# Designing a minibinder against a probable Fe(2+)-trafficking protein

The target is the probable Fe(2+)-trafficking protein of Buchnera aphidicola subsp. Baizongia pistaciae.

Target sequence: MNKKNDINRKIFCNFFKKYEEGLTYIPYPGLLGHKIYNEISKLAWNKWILQQTIIINEKKMNMLNKNDQKKIENYMIKFLFKNKQQL

Starting binder: MSLREAAKEFVREQLDHALKEAGKSKKERERIIEKKAKKFEKKIEKAKEKNVETIKKAAVYFFHTDDGFIEYLENQ

Predicted starting complex, target first:
Amino acid sequence: MNKKNDINRKIFCNFFKKYEEGLTYIPYPGLLGHKIYNEISKLAWNKWILQQTIIINEKKMNMLNKNDQKKIENYMIKFLFKNKQQL
Amino acid sequence: MSLREAAKEFVREQLDHALKEAGKSKKERERIIEKKAKKFEKKIEKAKEKNVETIKKAAVYFFHTDDGFIEYLENQ
Repeated sequence: MNKKNDINRKIFCNFFKKYEEGLTYIPYPGLLGHKIYNEISKLAWNKWILQQTIIINEKKMNMLNKNDQKKIENYMIKFLFKNKQQL
Repeated sequence: MSLREAAKEFVREQLDHALKEAGKSKKERERIIEKKAKKFEKKIEKAKEKNVETIKKAAVYFFHTDDGFIEYLENQ
């Protein structure tokens, strides 16, 4: 059995456009959660989490309001998958 | 069976992973998770929300914007 680095799962991160350490859990419900797990690195997800906190606090969003949830989810998708500021 | 219990399970798993990465002991993680789950459950009950997907998404947002964000900062 060859299990030498299950903890440090490397994936090609869509955010950074290079191989990075992936998450060890699915971070969001549904199909989007699986996509993030497969395509977004731990580091990129943590960057989104910081951005999510800023957005929710600045815009005074209600985390249980459906419209606010759609807005946050759209920001998440744009940040993680449609980021145009690649170096 | 209850929507609250389904959301509670998802929430506990998400928070446990984050607290492990922050180096928290198992006992401390269990205490923090129970506290946050109780607070989150009160918000769900007050909002009368019953949709499981909505509750799970809110849990992700809640843990990182209230108590979860504070604990993240404390580990910087």

Every structure and binding outcome here is a computed prediction, with no measurement behind it.

## The binder's first and third helices

Step 1. Do Gln14→Met and Thr65→Asp together strengthen the binder's hold on the target?

Prediction: No, binding stays roughly where it was. On the binder's first helix, Gln14 hydrogen-bonds to the backbone of target Ile26, whereas Met14 lies against target Tyr25. On the third helix, Thr65 rests on target Thr53 and Ile56, but Asp65 finds no lasting partner. The binder also shifts, making new polar contacts elsewhere, so gains and losses may cancel. The starting design stays.

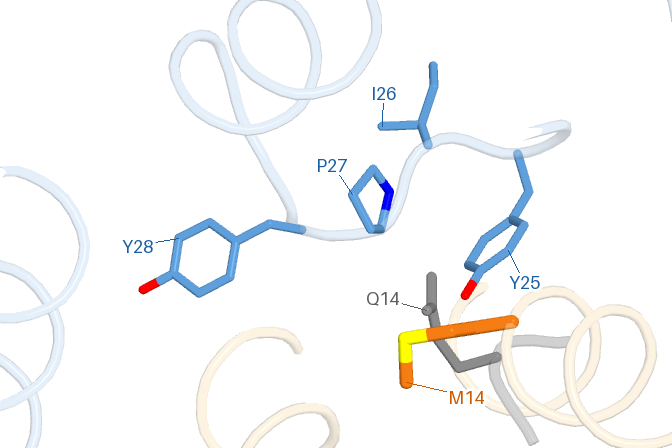
Gln14→Met beside target Tyr25, Ile26, Pro27 and Tyr28, with the old side chain gray, the new one orange and target residues blue. Only one of the repeated predictions is pictured each time, with dashes for its possible hydrogen bonds; some don't hold up in repeat predictions, and the text doesn't count them.

Step 2. Suppose Glu21→Arg and Tyr61→Trp are present. Does the design become a poorer binder?

Prediction: No, it is about as good as before. Binder Glu21 forms a salt bridge with target Lys42, and arginine puts a like charge there instead. Binder Trp61 loses tyrosine's hydrogen bond to target Tyr28 but reaches target Trp48 and Met76. New nonpolar contact might offset the repulsion, though the paired mutations leave that open. Neither is kept.

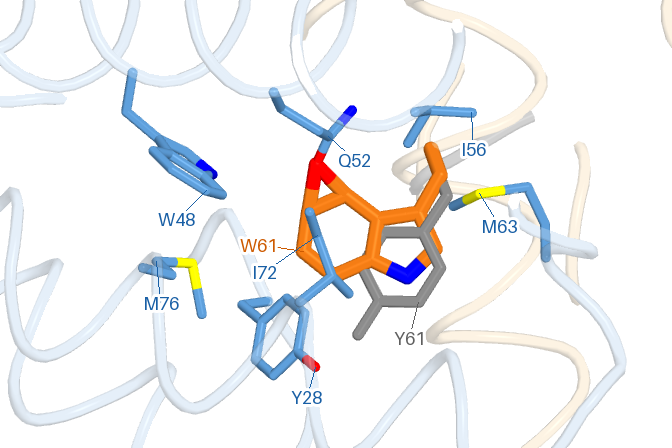
Tyr61→Trp among target Tyr28, Trp48, Gln52, Met63, Ile72 and Met76.

Step 3. Should Tyr61→Leu be a priority when choosing which binders to make?

Prediction: Yes, expected binding rises. Binder Leu61 keeps tyrosine's contacts with target Gln52, Met63 and Ile72 while giving up others, including the hydrogen bond to target Tyr28. Elsewhere, binder Asn51 gains a hydrogen bond to target Lys66. A compact aliphatic side chain may settle into this largely nonpolar pocket more easily than an aromatic ring, even though it touches less. Leu61 is carried forward.

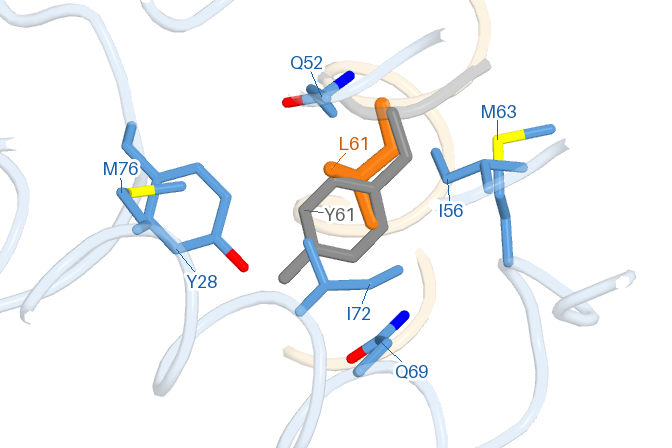
Tyr61→Leu among target Tyr28, Gln52, Ile56, Met63 and Ile72.

## The third helix opposite target Thr53 and Pro29

Step 4. With Thr65→Asp alone, does the binder hold the target more tightly or more loosely than the best design so far?

Prediction: Far more loosely. Binder Thr65 only grazes target Gln52, Thr53, Ile56 and Met63, yet with aspartate the binder can no longer be placed reliably. That leaves no new contacts to interpret. One possibility is that a carboxylate sheds water here without finding a positive partner. Thr65 stays.

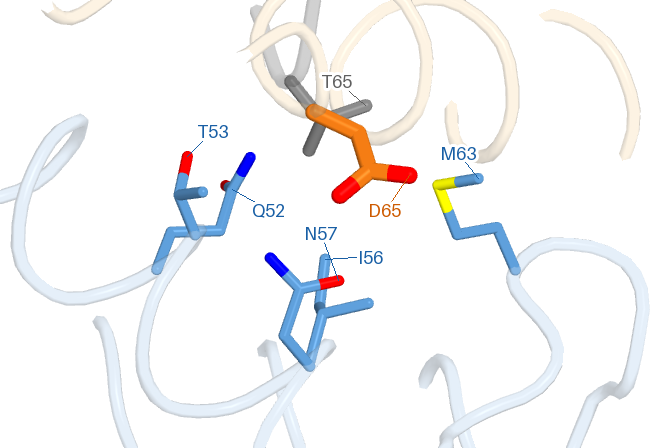
Thr65→Asp near target Gln52, Thr53, Ile56, Asn57 and Met63.

Step 5. Will Lys56→Met let the binder engage the target more strongly?

Prediction: Yes, slightly more strongly. Both side chains at binder position 56 lean on target Pro29. Methionine offers a similarly long, flexible chain without the charge, which plausibly suits proline's nonpolar ring a little better. Met56 joins Leu61 in the best design so far.

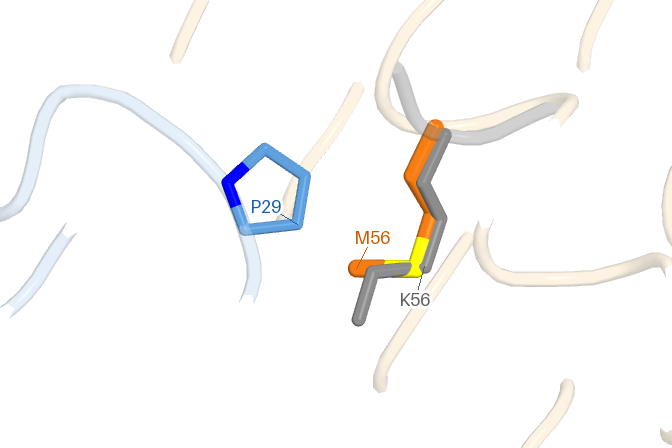
Lys56→Met beside target Pro29.

Step 6. With Met56 in place, does binding rise after Thr65→Asp?

Prediction: No, it falls. Binder Thr65 now sits against target Thr53, while Asp65 merely brushes target Thr53, Ile56 and Asn57. Nearby, binder Leu61 loses target Gln52, and binder Phe62 loses target Met63. A charge beside this uncharged patch seems to unsettle the helix's packing; in step 1, the accompanying mutation or the shifted pose may have masked that cost. Threonine is retained.

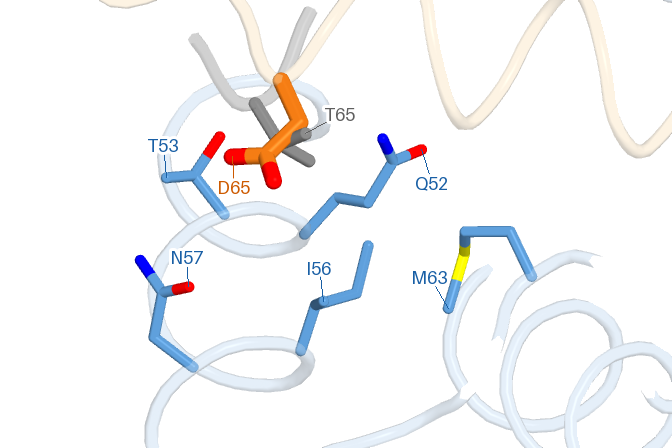
Thr65→Asp with target Gln52, Thr53, Ile56, Asn57 and Met63.

## The binder's first and fourth helices

Step 7. Does Glu13→Lys strengthen the binder's grip?

Prediction: No, binding gets much weaker. Binder Glu13 has no persistent partner on the target, yet the lysine variant yields no dependable bound arrangement. The contacts do not explain this. The target is rich in lysine, so the charge reversal might harm longer-range attraction. Glu13 stays.

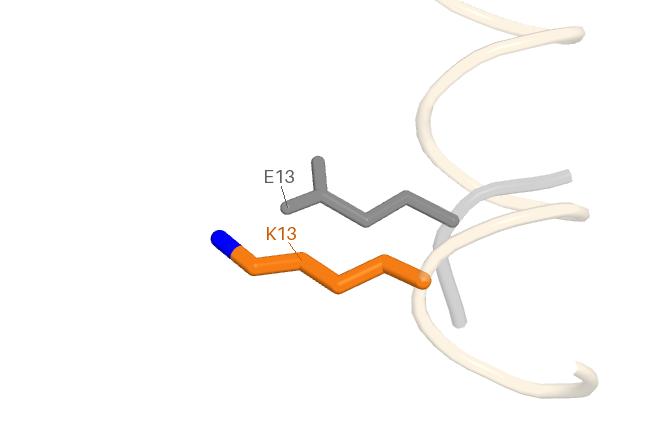
Glu13→Lys, with the old binder laid onto the new pose and no target residue close enough to draw.

Step 8. Suppose the binder carries Asp67→Glu and Tyr72→Phe. Is it a poorer binder?

Prediction: No, it is about as good as before. Both positions lie on the binder's fourth helix, and neither holds a contact with the target before or after. Conservative changes at such sites probably leave the interface little to respond to. Neither is adopted.

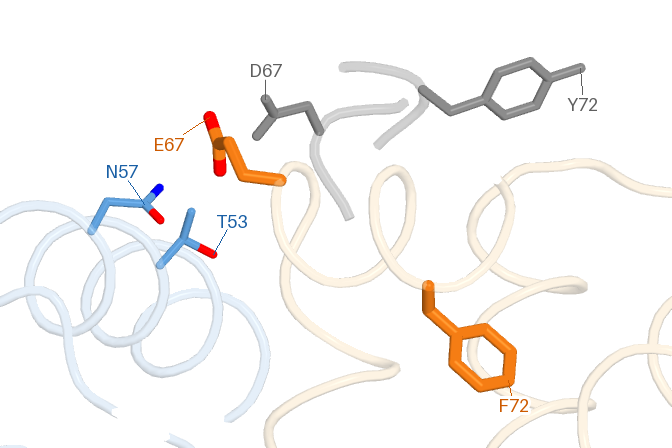
Asp67→Glu and Tyr72→Phe with target Thr53 and Asn57, the old binder laid onto the new pose.

Step 9. Does the pair Gln14→Met and Glu21→Asp deserve priority?

Prediction: Yes, computed binding rises. Binder Met14 keeps glutamine's contacts with target Tyr25 and Pro27 but loses the hydrogen bond to the Ile26 backbone. The shorter binder Asp21 gives up the salt bridge to target Lys42. Meanwhile, binder Phe10, Val60 and Leu73 gain contact with target Ile26, Pro29 and Asn46, respectively. Closer packing across the interface may outweigh the lost polar bonds, but neither mutation can be credited alone. Both are carried forward.

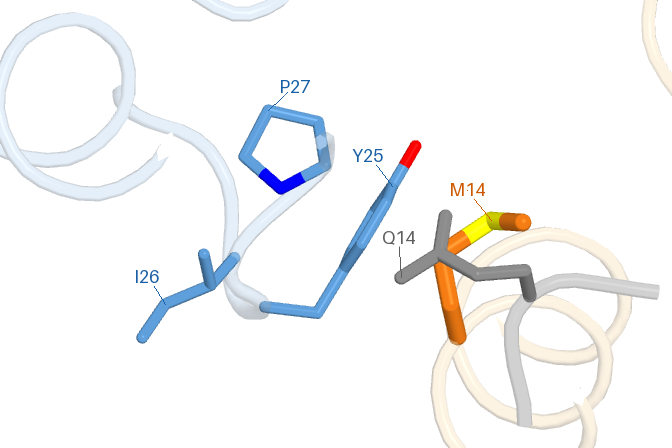
Gln14→Met beside target Tyr25, Ile26 and Pro27.

Step 10. Does the Ala18→Val variant bind more tightly or more loosely than the best design so far?

Prediction: Neither; it binds about as well. On the binder's first helix, Ala18 just skims target Tyr25, and the larger valine establishes no regular contact. Changes elsewhere run both ways: binder Asp21 gains a salt bridge to target Lys42, while binder Phe10 leaves target Ile26. The extra bulk appears to add nothing, and Ala18 stays.

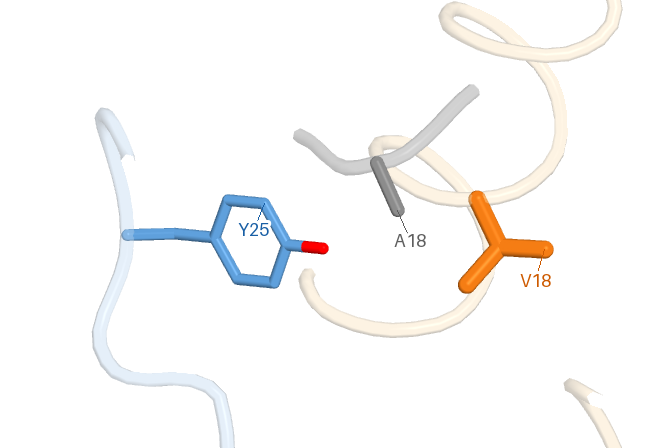
Ala18→Val near target Tyr25.

## Contacts with target Lys66, Leu50 and Tyr25

Step 11. Will Thr54→Ile let the binder engage the target more strongly?

Prediction: No, less strongly. Early in the binder's third helix, both residues touch target Lys66 and hydrogen-bond through their backbone to target Gln69; isoleucine also presses against Gln69. However, binder Met14, Val60 and Leu61 lose target Pro27, Pro29 and Tyr28, respectively. The added bulk may nudge the binder away from that loop. Thr54 stays.

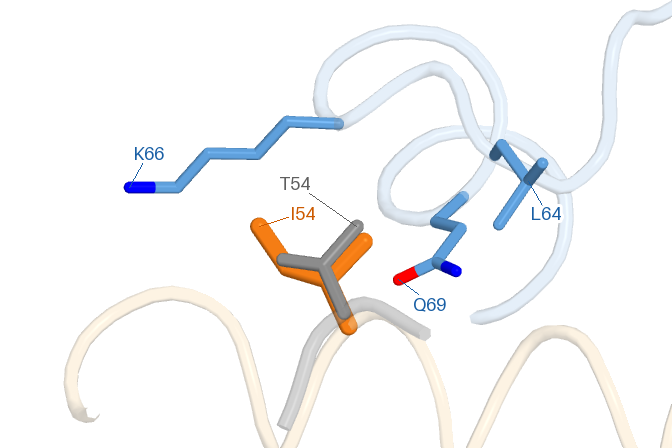
Thr54→Ile beside target Leu64, Lys66 and Gln69.

Step 12. Does binding rise after Ile70→Glu?

Prediction: No, it falls. Ile70, on the binder's fourth helix, lies against target Leu50, a contact that glutamate does not maintain. Binder Phe10 and Met14 also lose target Ile26 and Pro27. A charged side chain is probably a poor substitute in a pairing of two hydrocarbon groups. Ile70 is retained.

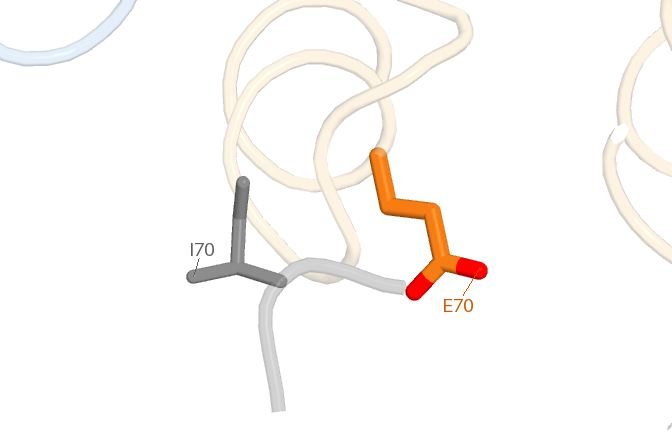
Ile70→Glu, with the old binder superimposed on the new pose and no target residue near enough to show.

Step 13. Does His17→Met strengthen the binder's hold?

Prediction: No, binding gets far weaker. His17, on the binder's first helix, rests against target Tyr25, and with methionine no trustworthy complex emerges. Histidine's flat, polar ring may suit the tyrosine in a way a flexible chain cannot, though that remains a guess without a reliable structure. His17 stays.

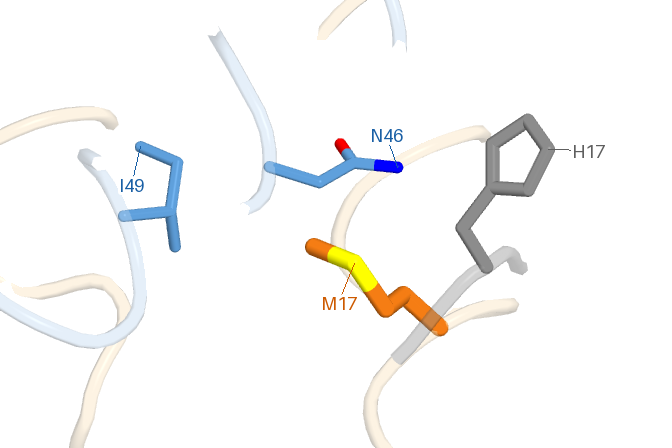
His17→Met with target Asn46 and Ile49, the old binder laid onto the new pose.

Step 14. Suppose Asn51→Glu and Thr54→Ile come together. Is the result a poorer binder?

Prediction: No, it is about as good as before. On the binder's third helix, Asn51 scarcely reaches target Lys66, and Glu51 has no settled contact. Binder Ile54 preserves threonine's contact with target Lys66 and its backbone hydrogen bond to target Gln69. Since Thr54→Ile alone lowers predicted binding, Glu51 may compensate, perhaps through loose attraction to Lys66, although no salt bridge appears. Neither mutation is kept.

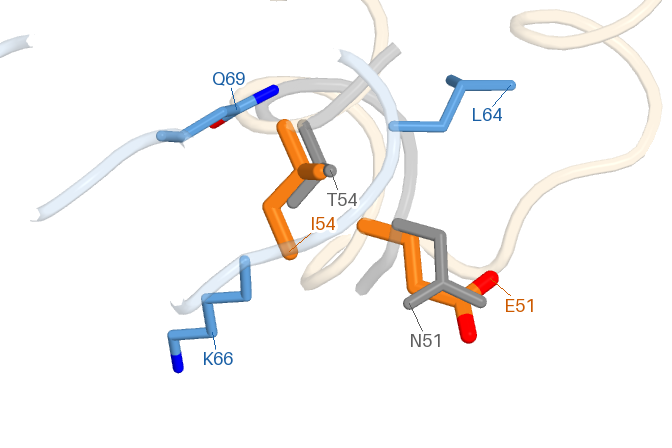
Asn51→Glu and Thr54→Ile near target Leu64, Lys66 and Gln69.

## The target's Tyr25–Pro29 loop and the neighboring helix

Step 15. Should His64→Gln be prioritized?

Prediction: There is no particular reason to; expected binding is essentially unchanged. On the binder's third helix, His64 touches target Ile49 and hydrogen-bonds through its backbone to target Thr53. Gln64 keeps the Ile49 contact and bonds instead to target Gln52 and the backbone of target Pro27. But binder Met14 loses target Tyr25, and binder Leu61 loses target Gln52, so lost packing may cancel the new hydrogen bonds. His64 stays.

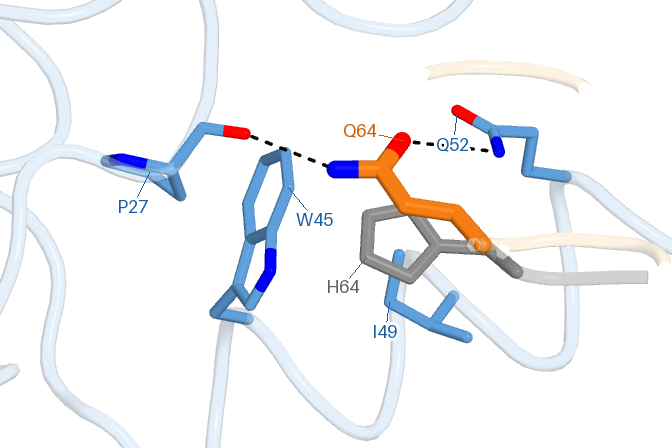
His64→Gln among target Pro27, Trp45, Ile49 and Gln52.

Step 16. With Met56→Tyr and Ile70→Thr, is binding tighter or looser than in the best design so far?

Prediction: Much looser. Binder Met56 and Ile70 contact target Pro29 and Leu50, respectively, and the double mutant has no convincing placement on the target. Tyrosine could crowd the proline, and the smaller, more polar threonine could cover the leucine poorly, in keeping with step 12. Either or both may be responsible, and neither is adopted.

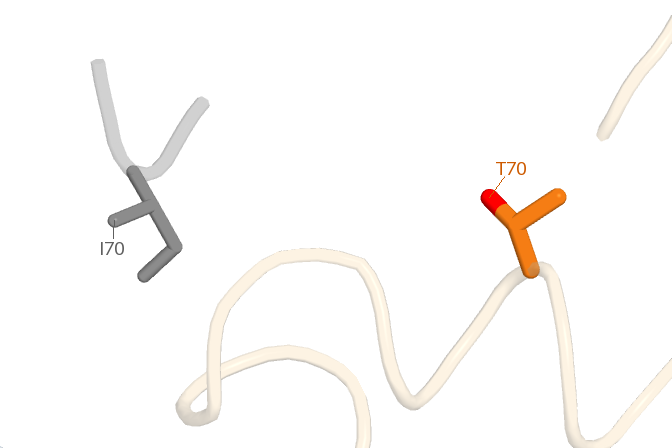
Ile70→Thr, with the old binder overlaid on the new pose and no target residue within drawing range.

Step 17. Will Met14→Leu let the binder engage the target more strongly?

Prediction: No, about as strongly. Binder Leu14 meets target Tyr25 and Pro27 just as methionine does, suggesting that either nonpolar side chain serves. Elsewhere, polar contacts appear, including a salt bridge from binder Lys20 to target Asp6, while some packing disappears, including binder Ile70 on target Leu50. Met14 stays.

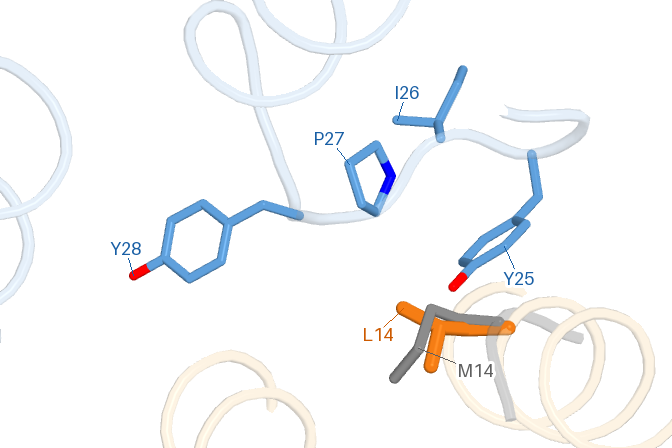
Met14→Leu beside target Tyr25, Ile26, Pro27 and Tyr28.

## The whole interface

The best design overall carries Gln14→Met, Glu21→Asp, Lys56→Met and Tyr61→Leu. It is predicted to bind far better than the starting design, with moderate confidence in the modelled interface.

Final binder: MSLREAAKEFVREMLDHALKDAGKSKKERERIIEKKAKKFEKKIEKAKEKNVETIMKAAVLFFHTDDGFIEYLENQ

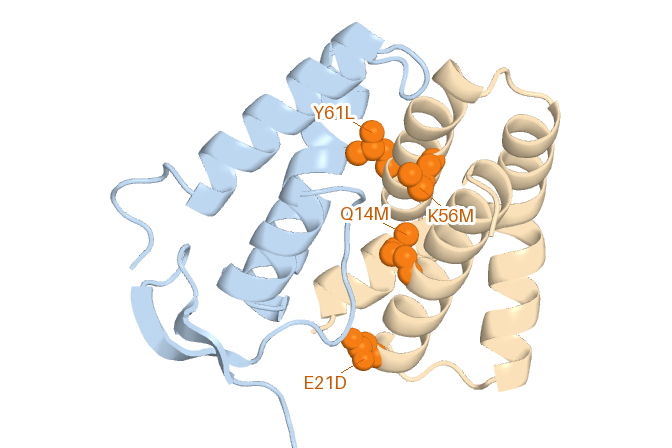
The final complex, with the target pale blue, the binder pale orange and the side chains that differ from the start as orange spheres.

The predictions favor a binder that covers the target's Tyr25–Pro29 loop with mostly nonpolar side chains. Binder Phe10, Met14, Met56 and Val60 do this, alongside the ring of His17. Leucine serves about as well at position 14, and methionine slightly outdoes lysine at 56.

At binder position 61, they favor leucine over tyrosine in the pocket formed by target Tyr28, Gln52, Met63 and Ile72. Binder Ala58 and Phe62 add contact with target Met63, while Thr54 bonds to target Gln69 and Lys57 pairs with target Glu73. The target's Ile49–Leu50 patch is covered by binder His64, Phe69, Ile70, Leu73 and Glu74, with a nonpolar side chain preferred at 70.

The predictions argue against aspartate at binder position 65, glutamate at 70, lysine at 13, methionine at 17, isoleucine at 54 on its own, and Tyr56 combined with Thr70. Overall, they appear to favor packing that holds across the whole interface over extra bulk or added polar bonds that disturb it.